Designing a nanobody against a DRBM domain-containing protein from the Patescibacteria group

Target sequence: MDQKENGYRAAAKFILENVVCELPEIIEKKLYMDPKSRFQERAQEKESITPSYRVMEESGPDHDKKFVVGVYLGEELIAEGKGSSKQEAQKDAALRALENRGW

Starting nanobody sequence: QVQLVESGGGSVQAGGSLRLSCAASGNIRRVAILGWFRQGPGKEREGVASIVRVTGRTYYTDSVKGRFTISQDNAKNTIYLQMNSLKPEDTAMYFCAGTGQPPLSGLDPEDFEYWGRGTQVTVSS

The predicted pose of the binder on its target:
């Protein structure tokens, strides 16, 4: 009698320890993943395409440069990002592309 | 392929207004930027205004700032050029153009891949 109840509790404990316990680590890893890596992973998963990034505009004096970068899937422009460096603008573009696609 | 068809050209007195339209059709997803160019008598083709389709970010040549406004209607795949306070110097053939590649300045004709046939704008004094 108690064997069946203990078996159910053991299965529930196993699920909690092996699935739910790992959830915070999975969430933390995704929260810290670089936006470019996140968008690439999603684009490959959903559309089997690797994103490309292109400088759309570069302006301002050398000590205060401003970049606008576009992110493309194939020939389609998905979003633009801004930053004081190309890398920063690419990260911003990836974030906006994730928002535009609801990923 | 992408097709661009201009309309709205005509003759107007100096100080008047005109609104040009450009309807885009075909593989529109390939077109990141749409814009207006013009070629006056004895002049080279020059950029007037352009717009990034996904963001609405715009470029204008200095001589039209404050007088011309580019806009778009994404539902109709159409861009417009509202031209106010027209001057005889604005007399030109006006062309709609598009590109999928990022342009160096947003207004360089050499960066644009698709071209309409043009519509004439004539401004008399």
């Amino acid at each position: 009698m108690d064997q069946k109840e203990n078996g159910y509790r053991a299965a529930a404990k196993f699920i909690l320890e092996n699935v739910v316990c790992e959830l915070p680590e999975i969430i933390e890893k995704k929260l810290y993943m670089d936006p470019k890596s996140r968008f690439q992973e999603r684009a490959q998963e959903k559309e089997s395409i690797t994103p490309s990034y292109r400088v759309m505009e570069e302006s301002g004096p050398d000590h205060d440069k401003k970049f606008v970068v576009g992110v493309y899937l194939g020939e389609e422009l998905i979003a633009e990002g801004k930053g004081s460096s190309k890398q920063e603008a690419q990260k911003d573009a990836a974030l906006r592309a994730l928002e535009n696609r609801g990923w | 392929q992408v097709q661009l068809v201009e309309s709205g050209g005509g003759s107007v007195q100096a100080g008047g207004s005109l609104r040009l339209s450009c309807a885009a059709s075909g593989n529109i997803r390939r077109v990141a930027i749409l814009g207006w160019f013009r070629q006056g008598p004895g002049k080279e083709r020059e950029g007037v205004a352009s717009i990034v389709r996904v963001t609405g970010r715009t470029y204008y040549t200095d001589s039209v700032k404050g007088r011309f406004t580019i806009s778009q209607d994404n539902a109709k795949n159409t861009i417009y050029l509202q031209m106010n306070s027209l001057k005889p110097e604005d007399t030109a053939m006006y062309f709609c153009a598009g590109t999928g590649q990022p342009p160096l300045s947003g207004l360089d004709p050499e960066d644009f891949e698709y071209w309409g046939r043009g519509t004439q704008v004539t401004v008399s004094s």

The site lies on the target's strands, across Arg54 to Glu57, Val68, Tyr72 and Glu76 to Glu80, with Glu75 in a loop. It mixes acidic side chains with hydrophobic ones, and all three of the nanobody's binding loops (CDR1, CDR2 and CDR3) reach it. Numbering runs sequentially along each chain, without an antibody scheme, and mutations always refer to the binder. All structures and outcomes here come from a structural model and await experimental confirmation. Each variant is made from the current lead, initially the starting sequence, and compared with it.

The first variant is R29I/R57K/Y59Q/Q101Y. Binder Arg29 forms a salt bridge with target Glu76, and Arg57 does so with target Glu57 and Glu80. Binder Tyr59 hydrogen-bonds to Glu57, while Gln101 grazes target Tyr72. The combination is predicted to be very harmful, and the model finds no reliable placement for the nanobody. Isoleucine cannot pair with a carboxylate, and lysine may span two glutamates less well than arginine.

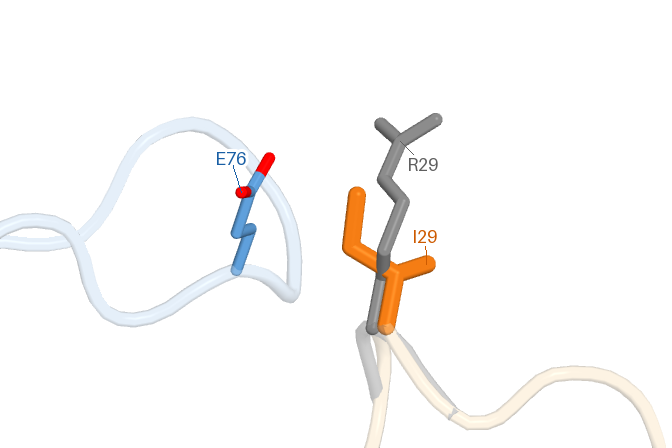
R29I near target Glu76, overlaid on the lead's pose, with the old side chain gray, the new one orange and target residues blue. Only one of the repeated predictions is pictured each time, with dashes for its possible hydrogen bonds; the discussion ignores those that don't recur across predictions.

In I33R/G56D/T99S/P102A, the main contact involved is binder Pro102, which rests against target Arg54 and Met56. Binder Ile33 brushes Met56, and Gly56 and Thr99 have no lasting contact. The prediction is strongly harmful, with no dependable binding mode. Removing the proline ring while bringing a long, charged arginine beside Met56 may spoil the packing there.

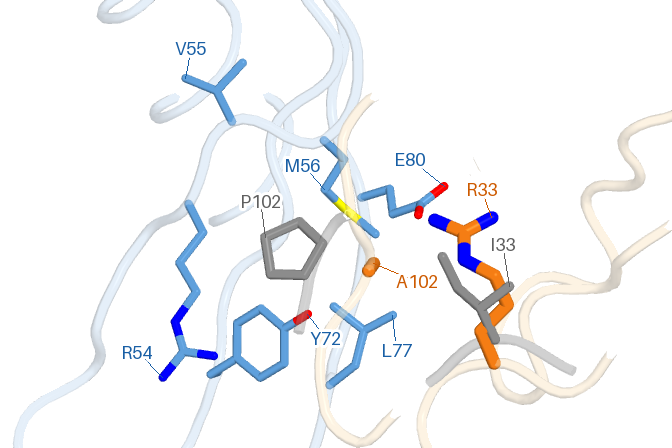
P102A and I33R with target Arg54, Met56 and nearby residues.

R29H/P102V changes the binder arginine paired with target Glu76 and the proline lying on target Arg54 and Met56. This pair is predicted to be very harmful and leaves the complex ill defined. Histidine is mostly neutral, and valine, though hydrophobic, does not restrain a backbone as proline does; either difference could matter.

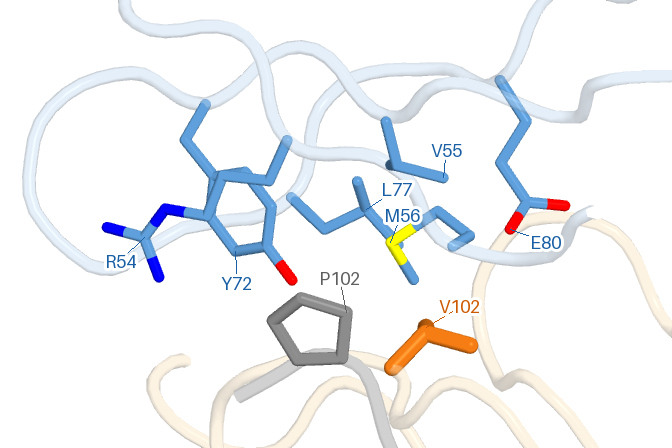
P102V near target Arg54 and Met56, overlaid on the lead's pose.

R29K/R57G replaces the binder arginines that pair with target Glu76 and with Glu57 and Glu80, respectively. A severely harmful effect is predicted, with no trustworthy docking. Lysine preserves the charge at position 29, so suspicion falls more on glycine, which leaves nothing at position 57 to meet the glutamates.

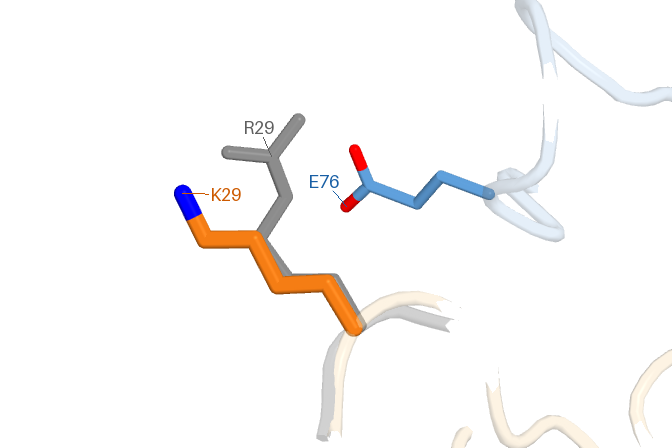
R29K beside target Glu76, overlaid on the lead's pose.

The next variant is V52N/T55R/R57N/G100I. Binder Val52 lightly touches target Leu77 and Glu80, Thr55 packs against and hydrogen-bonds to Glu80, and Arg57 holds its salt bridges. The backbone of binder Gly100 hydrogen-bonds to target Tyr72. Together the mutations are predicted to be highly harmful, and no clear complex emerges. Moving the arginine to position 55 apparently does not compensate, and isoleucine may crowd the close approach to Tyr72.

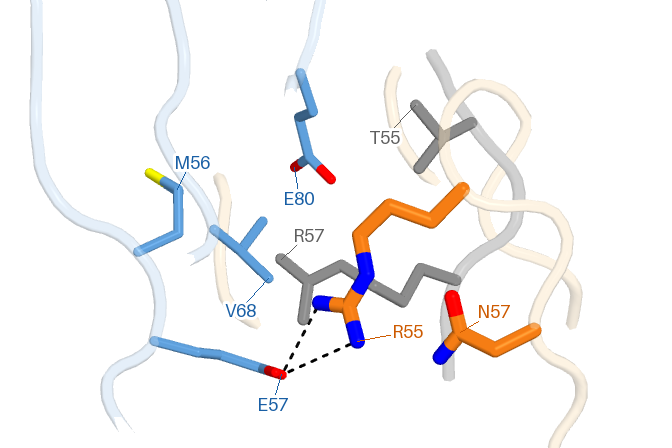
T55R and R57N with target Met56, Glu57, Val68 and Glu80.

R30E/A32T/V52K/Y59K alters binder Arg30, salt-bridged to target Glu75, and Ala32, seated on target Leu77, along with Val52 near Glu80 and Tyr59 at Glu57. The set is predicted to be very harmful, leaving the nanobody's position uncertain. Glutamate at position 30 would repel Glu75, and adding lysines elsewhere does not rescue the design.

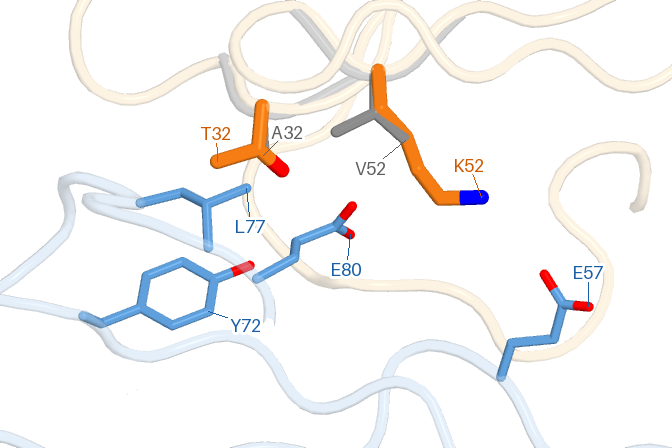
V52K and A32T near target Leu77 and Glu80, overlaid on the lead's pose.

T55S/Q101L changes binder Thr55, the hydrogen-bond partner of target Glu80, and Gln101, at the edge of target Tyr72. The pair is predicted to be very helpful and becomes the current lead. Ser55 keeps both the bond and the packing with Glu80, while Leu101 still only grazes Tyr72. Binder Val54 extends its contact from target Leu77 to Ile78 and Ala79, although Tyr59 loses its bond to target Glu57. Dropping threonine's methyl group may let CDR2 settle closer, but the two mutations cannot be credited separately. In this lead, binder Val52 also packs against Glu80, and Arg29 lies against Glu76 without its salt bridge.

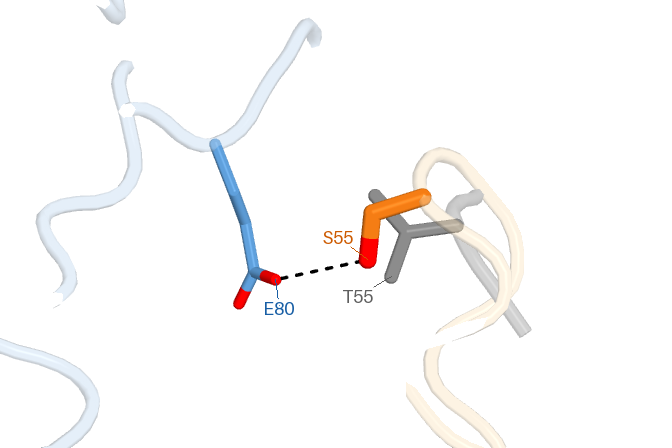
T55S beside target Glu80.

A32V/V54T concerns the binder residues covering target Leu77, of which Val54 also covers Ile78 and Ala79. Both changes are modest, yet they are predicted to be very harmful, with no settled binding mode. Valine may be too large at position 32, and threonine brings a hydroxyl onto a hydrophobic patch.

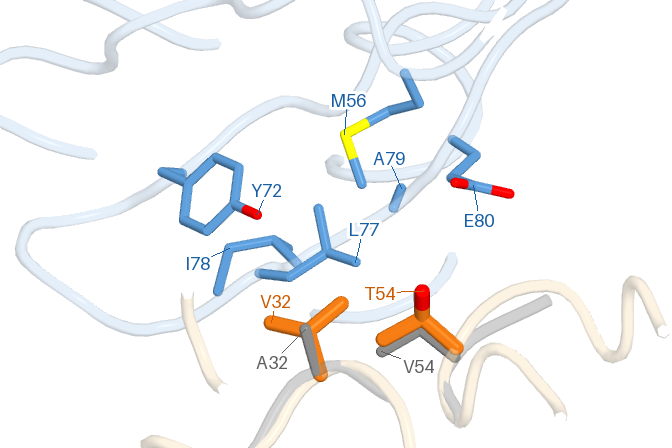
V54T and A32V near target Leu77, Ile78 and Ala79, overlaid on the lead's pose.

R30P/P102A removes the binder arginine paired with target Glu75 and the proline against target Arg54 and Met56. The predicted effect is strongly harmful. The nanobody shifts: Pro30 hardly reaches Glu75, Ala102 retains only Met56, and binder Val52 leaves Glu80. Weakening contacts in both CDR1 and CDR3 probably loosens the whole fit.

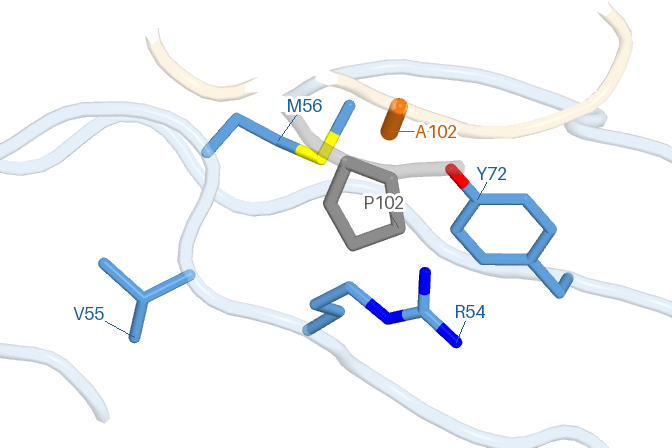
P102A with target Arg54, Val55, Met56 and Tyr72.

R29H/V52R replaces binder residues resting on target Glu76 and Glu80, respectively. It is predicted to be very harmful. In a shifted pose, His29 meets target Ile78 and Asn100, and Arg52 forms a salt bridge with target Glu57. Binder Arg30 trades Glu75 for Glu76, and Val54 gains target Val68, but both Ala32 and Val54 leave Leu77. The new salt bridges seem a poor exchange for that hydrophobic packing.

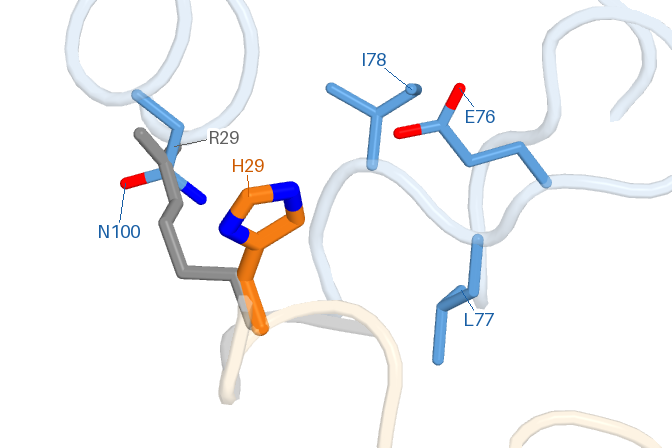
R29H with target Glu76, Leu77, Ile78 and Asn100, the old binder overlaid on the new pose.

V52S/S55T/G100A/P102Q changes both binder Val52 and Ser55 at target Glu80, Gly100 at target Tyr72, and Pro102 at target Arg54 and Met56. The model predicts a severely harmful result and cannot place the nanobody reliably. Threonine supported a defined complex in the starting design, so the loss more likely involves the other mutations, perhaps through an altered CDR3 backbone.

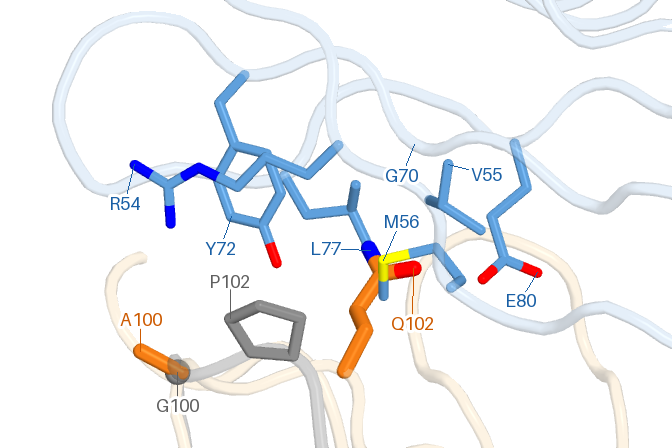
P102Q and G100A near target Arg54, Met56 and Tyr72, overlaid on the lead's pose.

In R57Y/P103A, binder Arg57 starts out paired with target Glu57 and Glu80 and lying against Val68, whereas Pro103 only skims target Met56. These mutations are predicted to be very harmful, giving no convincing complex. Tyrosine could cover Val68 but lacks the charge, and losing the proline may also loosen CDR3.

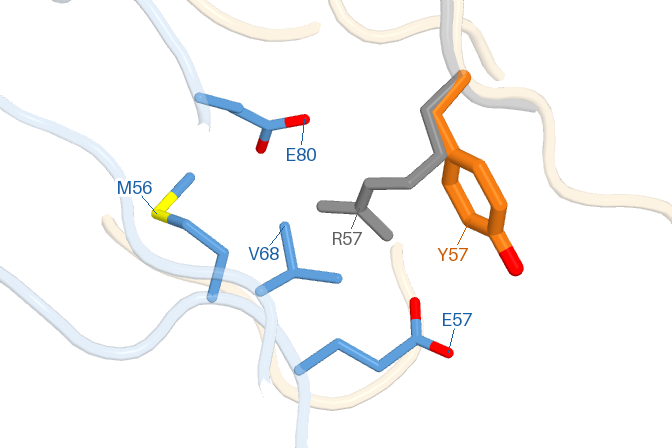
R57Y near target Glu57, Val68 and Glu80, overlaid on the lead's pose.

G56D/S105G/D111A/E113D involves binder Gly56, Ser105, Asp111 and Glu113, none of which steadily contacts the target. The variant is predicted to be helpful, and it becomes the current lead with T55S/Q101L retained. Among the new residues only Gly105 reaches the target, brushing Glu57. Binder Tyr59 regains its bond to Glu57, and Leu101 now packs against target Arg54 and Tyr72. Binder Pro102 exchanges packing on Arg54 for a backbone hydrogen bond, while Arg57 keeps its salt bridge only with Glu80. The benefit seems indirect, possibly a resettling of CDR3, and the contacts do not reveal which mutation causes it.

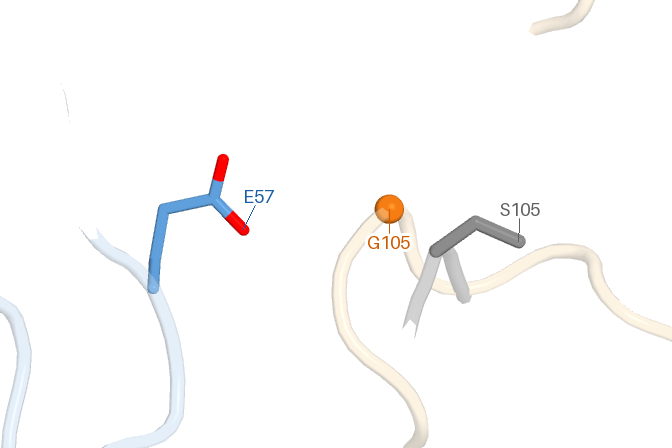
S105G beside target Glu57.

R29Y/R30N/V52R/G100F changes binder Arg29 and Arg30 at target Glu76 and Glu75, Val52 at Glu80, and Gly100 at Tyr72. A very harmful outcome is predicted, with the docking unresolved. CDR1 gives up positive charge beside an acidic stretch, and the bulky residues at positions 52 and 100 may not fit.

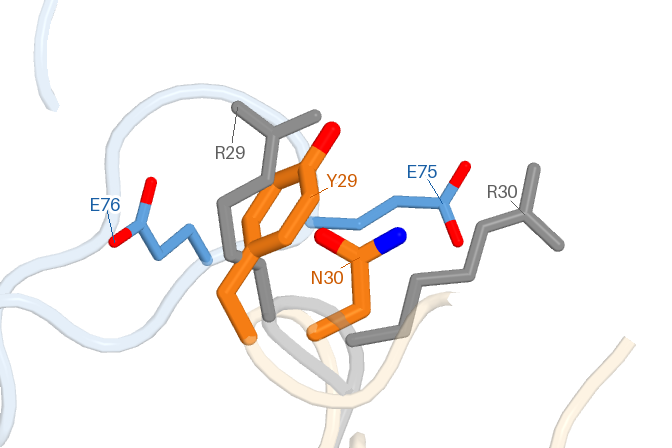
R29Y and R30N near target Glu75 and Glu76, overlaid on the lead's pose.

A32L/V54F/Y59D/G105S alters binder Ala32 and Val54 on the target's Leu77 patch, and Tyr59 and Gly105 beside target Glu57. This is predicted to be highly harmful, and no pose is well supported. Larger hydrophobic side chains may hold the surfaces apart, while aspartate at position 59 would face a like charge.

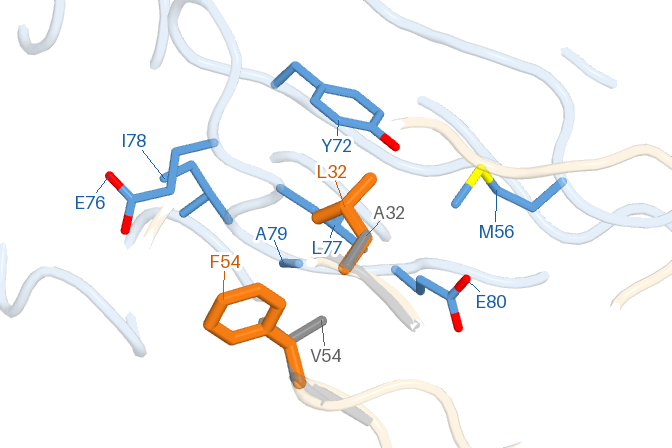
V54F and A32L near target Leu77, Ile78 and Ala79, overlaid on the lead's pose.

L101R/P102A replaces binder Leu101, which lies against target Arg54 and Tyr72, and Pro102, which covers Met56 and bonds to Arg54 through its backbone. The pair is predicted to be harmful, though less so than the other setbacks so far. Arg101 merely grazes Tyr72 and Ala102 keeps Met56, so neither holds Arg54. Repulsion between the two arginines and a more flexible backbone are plausible causes.

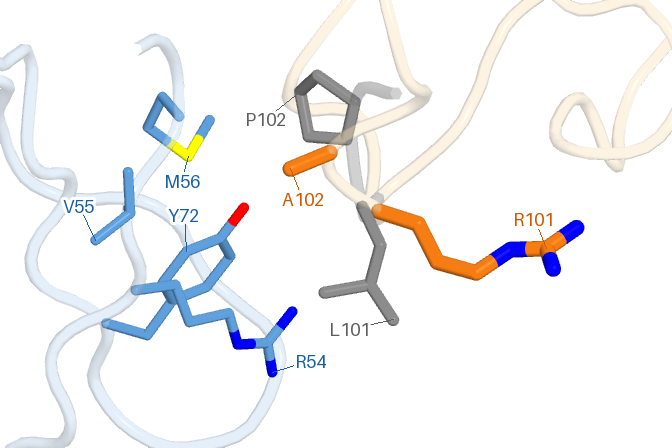
P102A and L101R with target Arg54, Val55, Met56 and Tyr72.

R30Y/R57D/L101F/P102G changes the binder arginines paired with target Glu75 and Glu80, along with the CDR3 residues on target Arg54, Met56 and Tyr72. The predicted result is very harmful, with no reliable arrangement of the chains. Aspartate probably repels Glu80, and with so much else altered, little can be learned about phenylalanine at position 101.

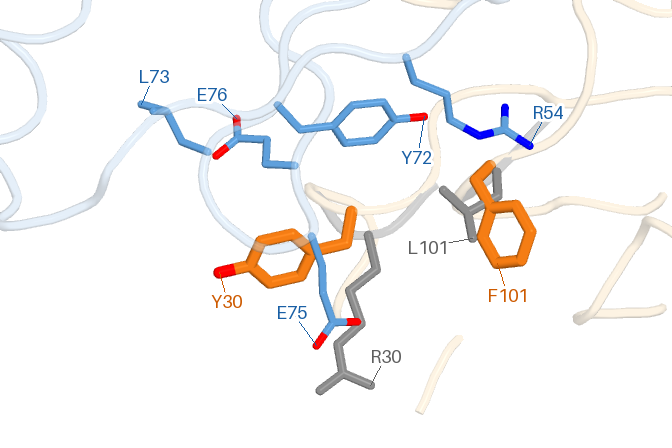
L101F and R30Y near target Arg54, Tyr72 and Glu75, overlaid on the lead's pose.

R30N/V54D/R57E/L104K alters those same binder arginines, Val54 on target Leu77 to Ala79, and Leu104, which skirts target Val55 to Glu57. It is predicted to be severely harmful and yields no credible complex. Carboxylates likely suit neither setting: one would be buried against hydrophobic residues, and the other would face Glu80.

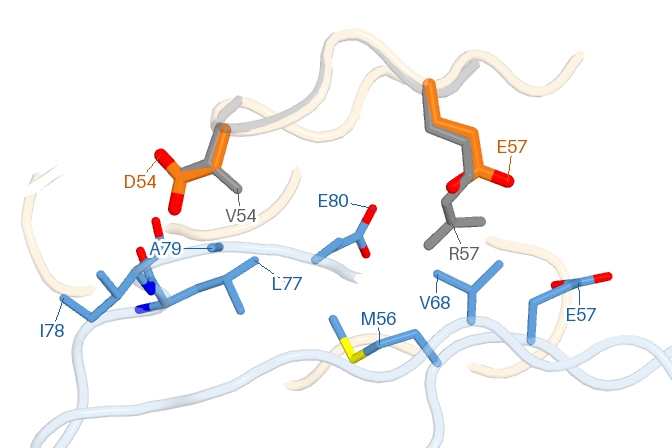
R57E and V54D near target Glu57, Leu77 and Glu80, overlaid on the lead's pose.

A32M/V52H/Y59R/G105P changes binder Ala32 on target Leu77, Val52 on Glu80, and Tyr59 and Gly105 at target Glu57. The model predicts it to be very harmful and leaves the binding mode undetermined. Arginine could in principle pair with Glu57, but extra bulk at positions 32 and 52, or proline's constraint on CDR3, may outweigh any gain.

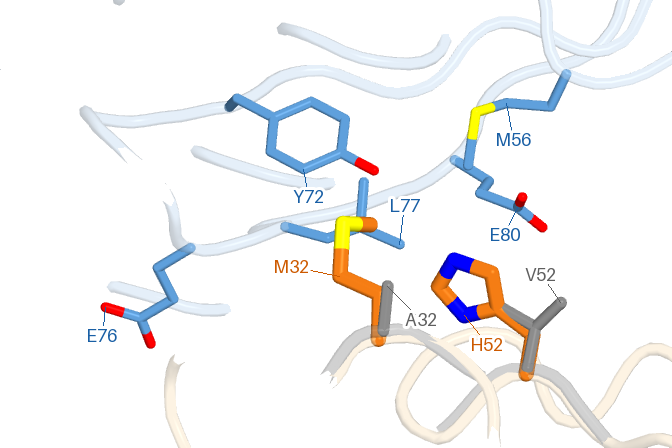
A32M and V52H near target Leu77 and Glu80, overlaid on the lead's pose.

The best design overall is therefore T55S/G56D/Q101L/S105G/D111A/E113D. It is predicted to be far better than the start, and its interface is modelled with confidence.

Final nanobody sequence: QVQLVESGGGSVQAGGSLRLSCAASGNIRRVAILGWFRQGPGKEREGVASIVRVSDRTYYTDSVKGRFTISQDNAKNTIYLQMNSLKPEDTAMYFCAGTGLPPLGGLDPEAFDYWGRGTQVTVSS

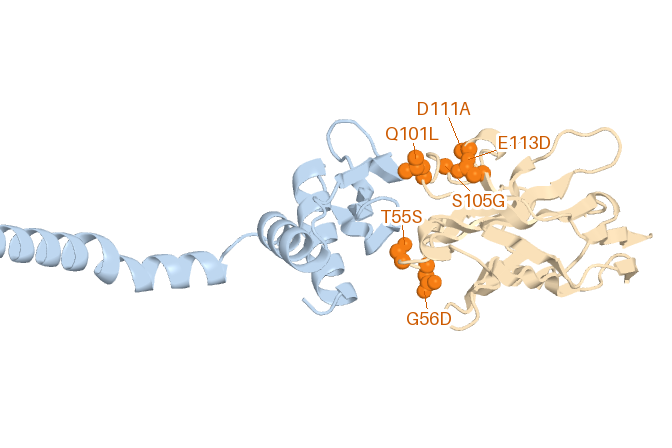
The whole final complex, with the target pale blue, the binder pale orange and side chains that differ from the start as orange spheres.

Because every variant combines mutations, the preferences at individual positions are inferences. The predictions favor compact nonpolar residues in the middle of the site: binder Ala32 and Val54 over target Leu77, with Val54 reaching Ile78 and Ala79, and Val52 against Glu80. Around them, the target's glutamates call for positive charges and hydroxyl groups. Binder Arg30 and Arg57 pair with Glu75 and Glu80, Arg29 lies against Glu76, and Ser55 and Tyr59 hydrogen-bond to Glu80 and Glu57. In CDR3, the favored arrangement is glycine at position 100 for the backbone bond to target Tyr72, leucine at 101 against target Arg54 and Tyr72, and proline at 102 against Arg54 and Met56.

The predictions argue against removing or reversing the binder's interface arginines, adding bulk or polarity at positions 32, 52 and 54, and replacing Gly100 or Pro102. Extra positive charge is no general remedy on this acidic surface. The predicted gains come from keeping those anchors while making a small trim at position 55 and changes at the margins of the interface.